The target is the N-terminal domain of a type II secretion system GspE protein from Phycisphaerae, and its partner here is a 90-residue minibinder.

Target sequence: MAGIPIGRLLVEQGVLTREQVKHILDVQRSSHRPFGDLAERLYGVDPRAVEDAWVQQYVSRTGAVNLDELDFDPSVLSVINARQAWQFHLMPIKRDEDSIHVATTAPNLIRCVNFATRRFNEPAHFVIASDRQVRQYMMRHYPVPQYVADYAAQMA

Starting binder: MNYVEVQDKLKELEEKFDKGEMPSKEIVKEVRKLMKEAWKQMKTSGAMLEWFNLWSELFSFKVAVATYYFKKKFGKEPKNLSELFGEFDQ

Backbone model:
């Protein structure tokens, strides 16, 4: 599977040593617990550092996309309203048979995943796009007064 | 299913794909089941981000399997995901 392993990312960031990662992986095989859970339990790793690594791993696996190259289906616009789009920097794109595809930015990904798991009745697949494109699409499909858009950009 | 069980099943399916021991359509069907489980766990588990990452890995593997099948059947790259998965709508 493509992407940078989370353990390697944490070593590169100085959060864990290579030997600590190896120990976590050994324990994981016998305990059947997720890597992030073991990193916190065994070595006191800050959960935020693990979250940041997961975002980086996700972006490295998926890359960033050009939204102009995607098929867009306006029927998905109704899954959120303009307030939600701008609050989360979230732009619905289309459905396939397994999920609704939504676009966001890397800094907003965790907030978007939290929102989708609580509010969507269907799985969400996230594509990462530039802040500029996400805002452009949100303004086109979820128009708001410019002062609202400016405020949302400052809070992102 | 728990997180490790889903990971182990994914690894098993990856090995079967690499060895050609399971039809691509059956692999995609099994991956879809795992994706449903992972999404369910995201909604109910305290390890939401771990399950989200696993869901994303499952999705990426499904695309890889479907792409291999499509290229073998048609001798060309799929144009988009709709064309790619049109062969699996049954």
């Amino acid at each position: 599977m493509a992407g940078i392993p989370i353990g390697r990312l944490l070593v590169e960031q100085g959060v864990l040593t290579r030997e600590q990662v190896k120990h976590i992986l050994d324990v994981q095989r016998s305990s059947h617990r997720p890597f992030g859970d073991l990193a916190e339990r065994l070595y006191g790793v800050d959960p935020r550092a693990v979250e940041d690594a997961w975002v980086q791993q996700y972006v490295s696996r998926t890359g960033a996309v050009n939204l102009d190259e995607l098929d867009f289906d306006p029927s998905v616009l109704s899954v959120i309203n303009a307030r939600q789009a701008w609050q989360f920097h979230l732009m619905p794109i289309k459905r396939d048979e397994d999920s609704i595809h939504v676009a966001t930015t890397a800094p907003n990904l965790i907030r978007c995943v939290n929102f989708a798991t609580r509010r969507f009745n269907e799985p969400a697949h996230f594509v990462i796009a530039s802040d500029r494109q996400v805002r452009q699409y949100m303004m086109r499909h979820y128009p708001v007064p410019q002062y609202v858009a400016d405020y949302a950009a400052q809070m992102a | 299913m728990n997180y490790v069980e889903v990971q182990d099943k994914l690894k098993e399916l990856e090995e079967k794909f690499d060895k050609g021991e399971m039809p691509s359509k059956e692999i995609v069907k099994e991956v879809r089941k795992l994706m449903k489980e992972a999404w369910k766990q995201m909604k109910t588990s305290g390890a939401m981000l771990e399950w989200f990452n696993l869901w994303s890995e499952l999705f990426s593997f499904k695309v890889a399997v479907a792409t291999y099948y499509f290229k073998k059947k048609f001798g060309k790259e799929p144009k988009n995901l709709s064309e790619l998965f049109g062969e699996f709508d049954q």

The target's site has a hydrophobic middle, where W54, Y58, I110 and V113 lie on helices and F126 on a strand. Around it are a loop bearing P34, the basic R61 and an acidic stretch from D96 to D98. Every structure and outcome here is a computed prediction, with no laboratory measurement behind it. Each mutant is built from and compared with the working design, the best binder so far. Mutations always refer to the binder.

Q: Would you expect R32L+L49R to destabilise the binder–target complex?

A: Yes, the prediction is severe destabilisation. Binder R32, on helix 2, forms salt bridges with target E97 and D98, while L49, on helix 3, rests against target E51, W54 and I110. The mutant cannot be placed reliably, so its contacts are unknown. Removing a charge from an acidic patch and pushing one into a largely oily patch could each be costly.

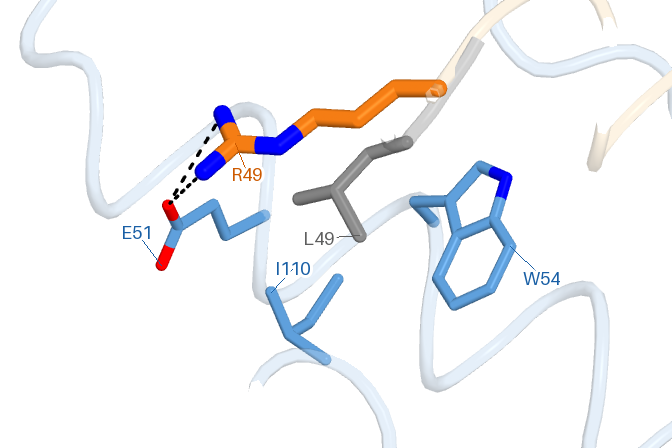
L49R beside target E51, W54 and I110, with the old side chain gray, the new one orange and target residues blue. Each close-up shows one of several predicted models, with close polar atoms joined by dashes; the text counts only contacts that most of the models share.

Q: Which word suits the R32S mutant's binding: stronger or weaker?

A: Weaker, as modelled. Short, uncharged serine only grazes target D98, and the salt bridges disappear. Binder E50 also loses a hydrogen bond to the backbone of target D37, so the cost may not all be local.

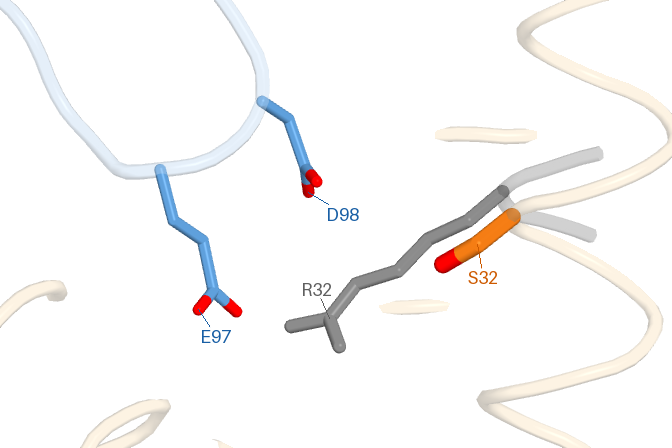
R32S with target E97 and D98.

Q: Tell me whether M35D affects how the binder binds the target.

A: It seems to: predicted binding weakens. This helix 2 methionine just brushes target D98, and aspartate makes no lasting contact. Binder F85 also slips off target E97. An added negative charge plausibly sits poorly near the acidic stretch.

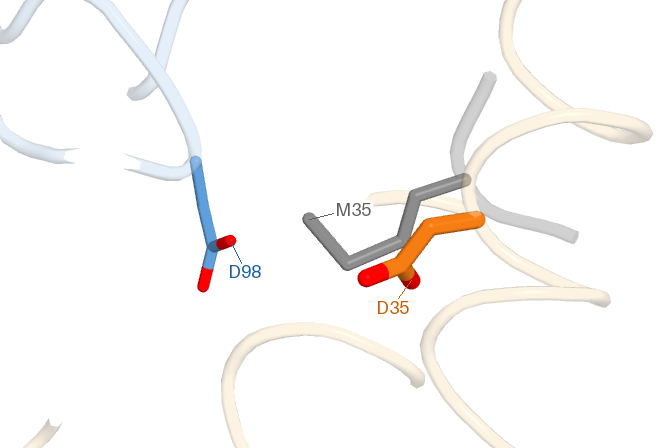
M35D with target D98.

Q: Is F61Y likely to destabilise the complex?

A: No, stability likely stays the same. Neither ring at this helix 3 position touches the target consistently, so the added hydroxyl has little to offer. The starting binder remains the working design.

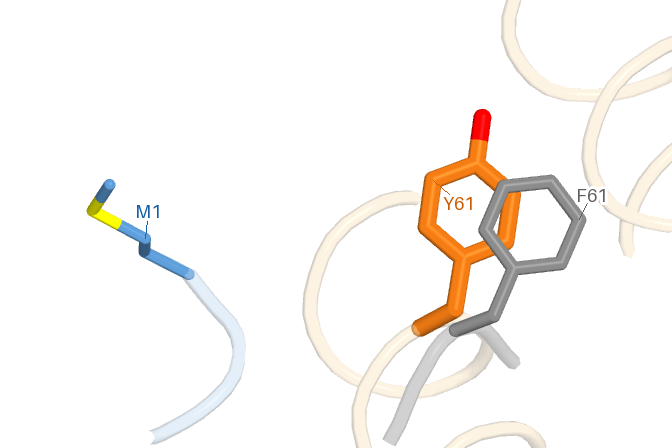
F61Y with target M1.

Q: Stronger or weaker binding for L49I?

A: Stronger, in the prediction. Isoleucine keeps target W54 and I110, trades target E51 for V113, and hydrogen-bonds to W54 through its backbone. Branching nearer the main chain may fit this hydrophobic patch more snugly, although some contacts elsewhere lapse. L49I enters the working design.

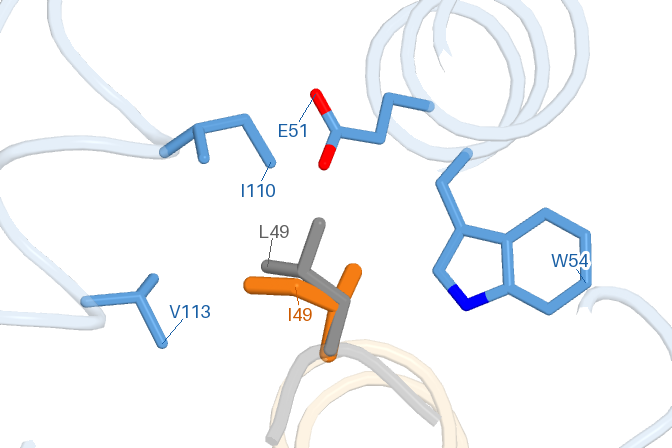
L49I with target E51, W54, I110 and V113.

Q: Does R32T affect binding?

A: It doesn't appear to, as modelled. Like serine, threonine gives up the salt bridges and merely skims target D98. Those bridges therefore look dispensable in this background, and the contacts don't settle why serine fared worse earlier. We keep R32.

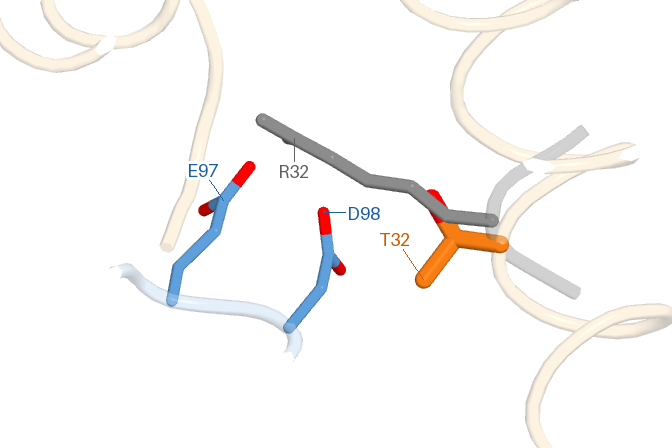
R32T with target E97 and D98.

Q: Would you expect S56N+E57K to destabilise the complex?

A: Yes, a large loss of stability is predicted. On helix 3, binder S56 lies against target Y58 and hydrogen-bonds to target R61; asparagine bonds to Y58 instead. Binder position 57 touches that arginine only lightly before and after, but now carries a like charge. The lost bond, repulsion or both may be responsible.

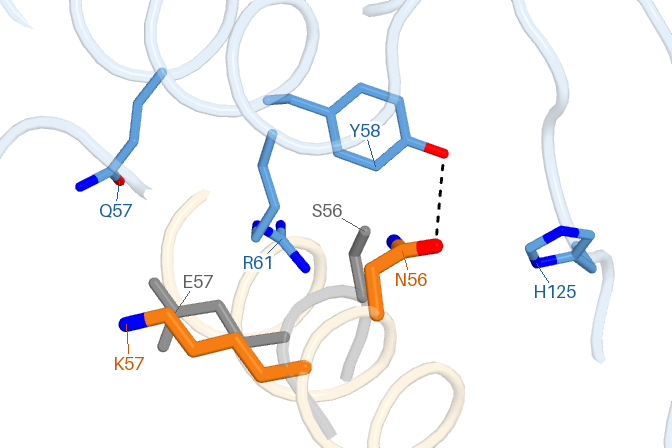
S56N+E57K with target Q57, Y58, R61 and H125.

Q: Pick the word for E50K+E57N: stronger or weaker binding?

A: Much weaker, by prediction, with no trustworthy binding pose. Binder E50, on helix 3, sits against target P34, F35 and W54 and accepts hydrogen bonds from the backbone of target F35 and G36. A lysine side chain cannot accept them, which may explain the loss, though removing the charge near target R61 could contribute.

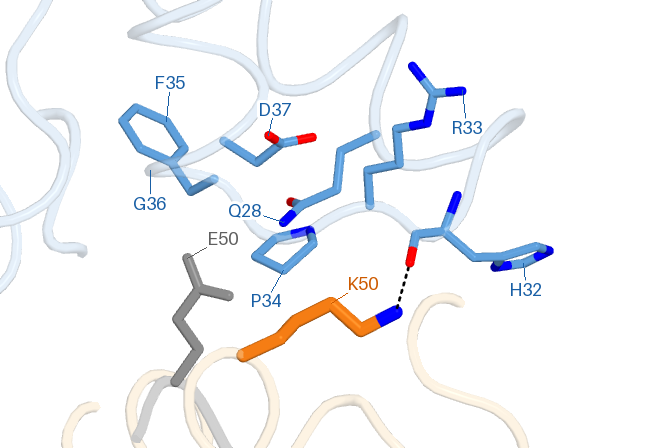
E50K with target Q28 and the stretch from H32 to D37.

Q: Tell me whether F85W changes binding.

A: It seems to: modelled binding improves. On helix 4, phenylalanine hardly reaches target D96 and E97. Tryptophan leans on E97 and hydrogen-bonds to D96, presumably through its ring NH. That apparently outweighs binder R32 losing its salt bridge to target D98. F85W is carried forward.

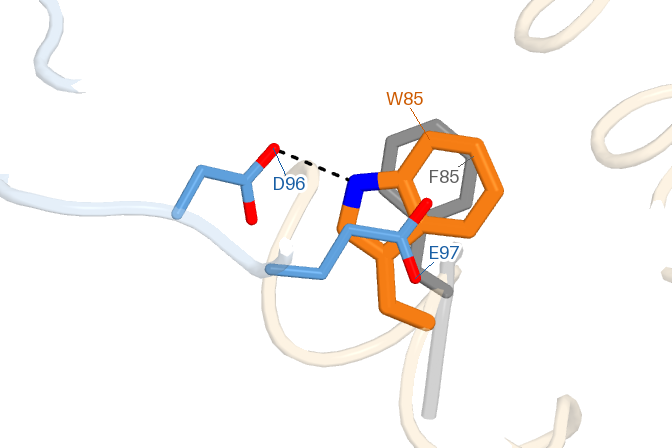
F85W with target D96 and E97.

Q: Should D89Q destabilise the complex?

A: No, stability is probably unchanged. Neither residue in this terminal loop holds a contact with the target, which may be why removing the charge achieves little. D89 stays.

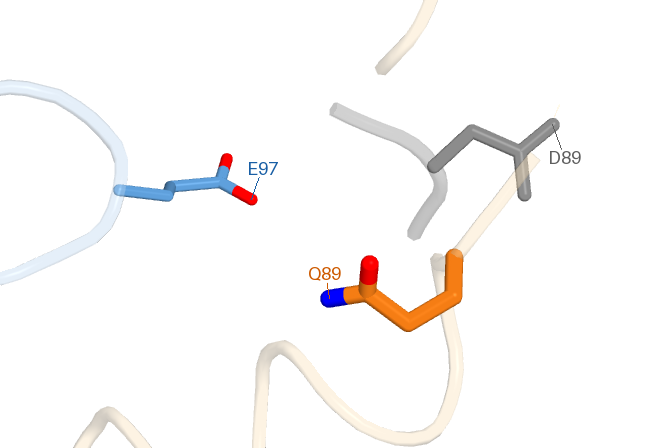
D89Q with target E97.

Q: Does A47Y+I49Y bind more strongly or more weakly?

A: Far more weakly, the prediction says. Binder loop residue 47 moves from target P34 to Q28. Y49 keeps isoleucine's partners and adds a hydrogen bond to target N114, but binder N2 and W85 lose their bonds to target H32 and D96. The bulky rings may shift the whole binder, though we cannot say which matters more.

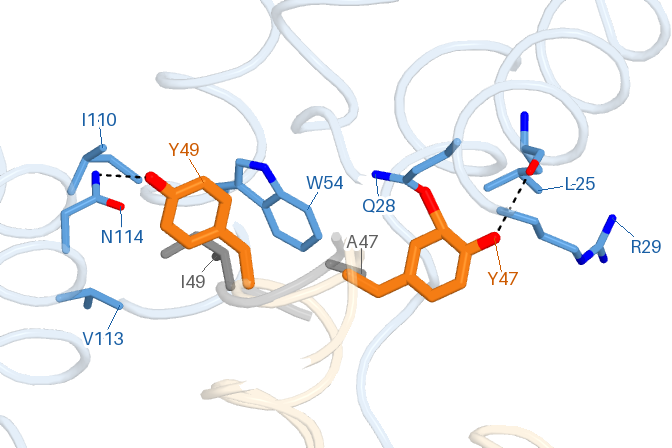
A47Y+I49Y, with the old binder overlaid on the new pose, near target Q28, W54, I110, V113 and N114.

Q: Does W85R make a difference to binding?

A: Apparently not: predicted binding is about equal. Arginine loses the bond to target D96 and only brushes target R95 and E97. Binder R32 regains its salt bridge to target D98, perhaps compensating, although binder K62 loses one to E97. We keep W85.

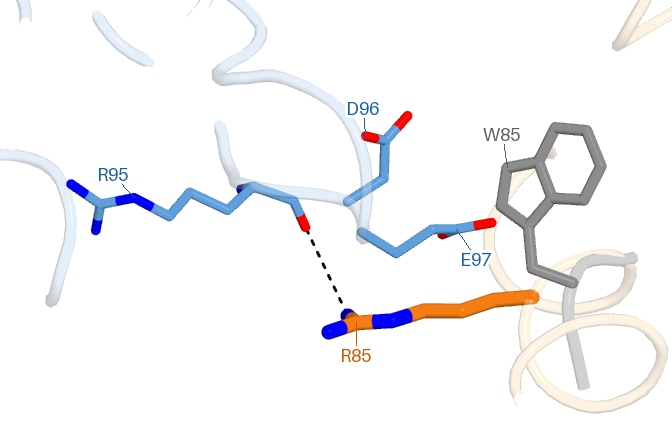
W85R with target R95, D96 and E97.

Q: Would you expect W39F+N53M to destabilise the complex?

A: No, the complex is likely stabilised. On helix 2, the smaller ring keeps target E122 and P123 and adds N121. On helix 3, methionine gives up asparagine's hydrogen bonds to target Q57 and R61 and lies against both W54 and Y58. Binder S56 and S60 gain bonds to target R61, while binder E57 loses its salt bridge there. Better hydrophobic packing may help, but neither mutation is tested alone. Both join the working design.

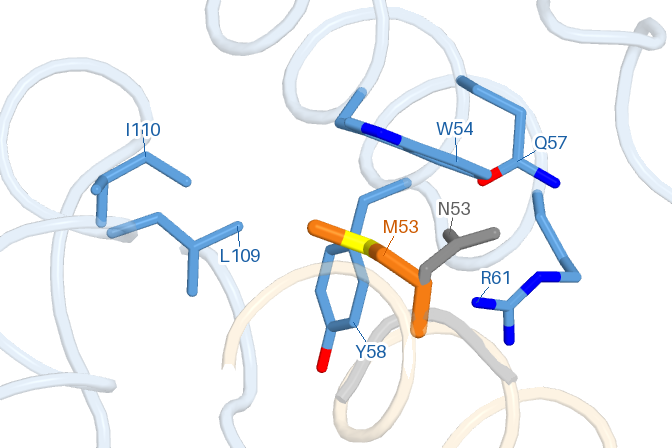
N53M with target W54, Q57, Y58 and R61.

Q: Stronger or weaker for F52W+F59V?

A: Weaker, as computed. Both positions are on helix 3. Tryptophan retains phenylalanine's contacts with target Y58, V113 and F126 and adds a hydrogen bond to the backbone of target A124. Valine, however, nearly loses target H125, which binder F59 covers. That loss, or crowding at position 52, could outweigh the new bond.

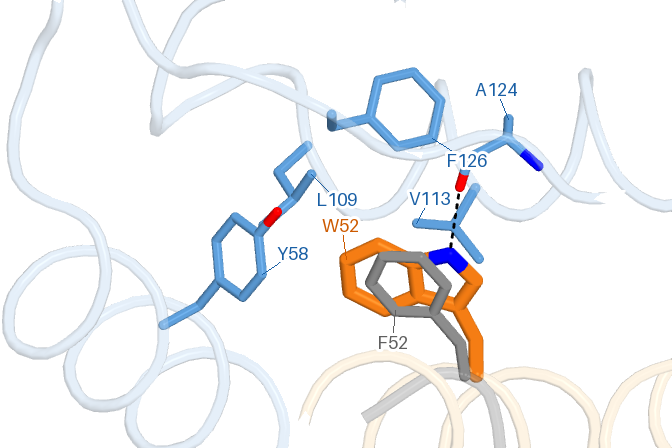
F52W with target Y58, V113, A124 and F126.

Q: Tell me whether F52L affects binding.

A: It seems to: predicted binding weakens sharply. Leucine still meets target V113 and F126 but no longer Y58. Binder S56 also loses Y58 and its backbone bond to target R61. This single mutation suggests that the pocket needs an aromatic ring's reach as well as hydrophobicity.

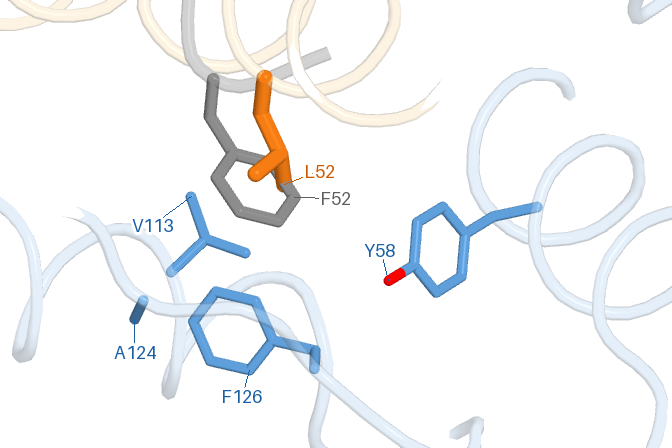
F52L with target Y58, V113, A124 and F126.

Q: Would D8S destabilise the complex?

A: No, stability likely holds. Binder D8, on helix 1, forms a salt bridge with target R29, while serine keeps no contact. Ion pairs at an interface's edge often contribute little because water competes for them, as may happen here. D8 stays.

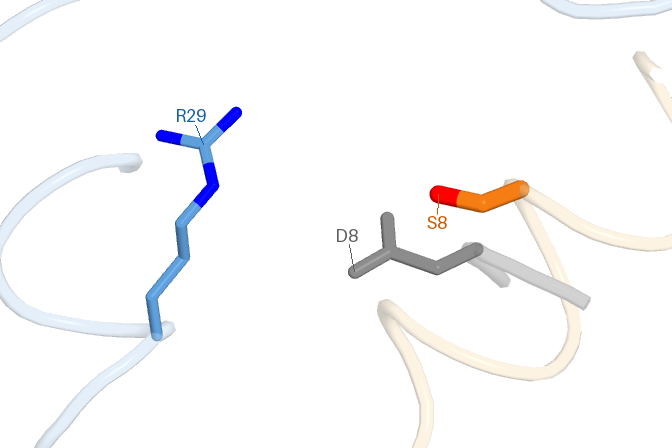
D8S with target R29.

Q: Which word fits E50F binding: stronger or weaker?

A: Weaker, in the prediction. The ring lies along target P34, G36 and D37, but loses glutamate's packing on target F35 and W54 and its bond to the F35 backbone. Like lysine, it offers no side-chain acceptor, which this loop appears to favor.

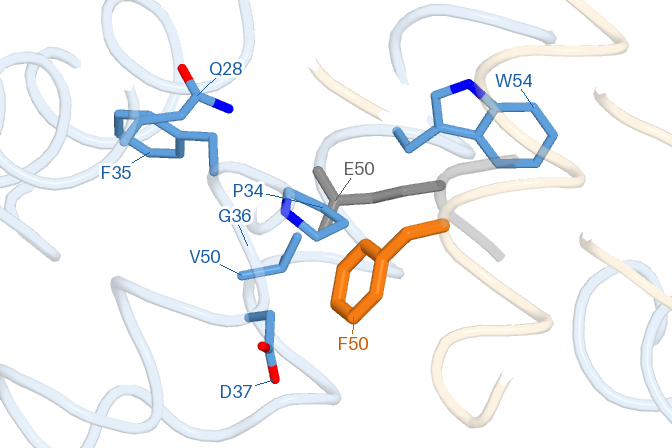
E50F with target P34, F35, G36, D37 and W54.

The best design overall carries W39F+L49I+N53M+F85W. It is predicted to bind far better than the starting binder, with a confidently modelled interface.

Final binder: MNYVEVQDKLKELEEKFDKGEMPSKEIVKEVRKLMKEAFKQMKTSGAMIEWFMLWSELFSFKVAVATYYFKKKFGKEPKNLSELWGEFDQ

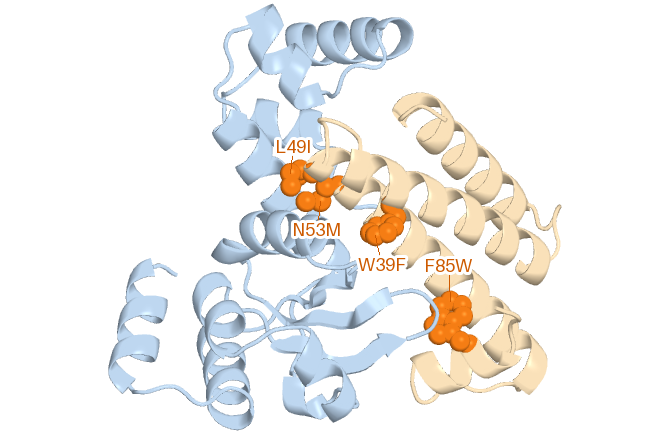
The final complex, with the target pale blue, the binder pale orange and the side chains that differ from the start as orange spheres.

For this target, the predictions favor a closely fitted hydrophobic face on binder helix 3: isoleucine at 49 against target W54, I110 and V113, and phenylalanine at 52 against target Y58, V113 and F126. Methionine at 53 and phenylalanine at 39 are favored as a pair. Around this core, they favor glutamate at binder 50 for the target's F35 backbone and, more tentatively, serines at 56 and 60 for target R61. Beside the acidic stretch, tryptophan at binder 85 is preferred to phenylalanine, with arginine doing about as well as tryptophan. Binder positions 8, 61 and 89 tolerate the substitutions tried.

The predictions argue against leucine at binder 52, phenylalanine at 50, aspartate at 35 and serine at 32. Charge at 49, tyrosines at 47 and 49, and lysine at 50 or 57 also look risky, although those warnings rest only on double mutants.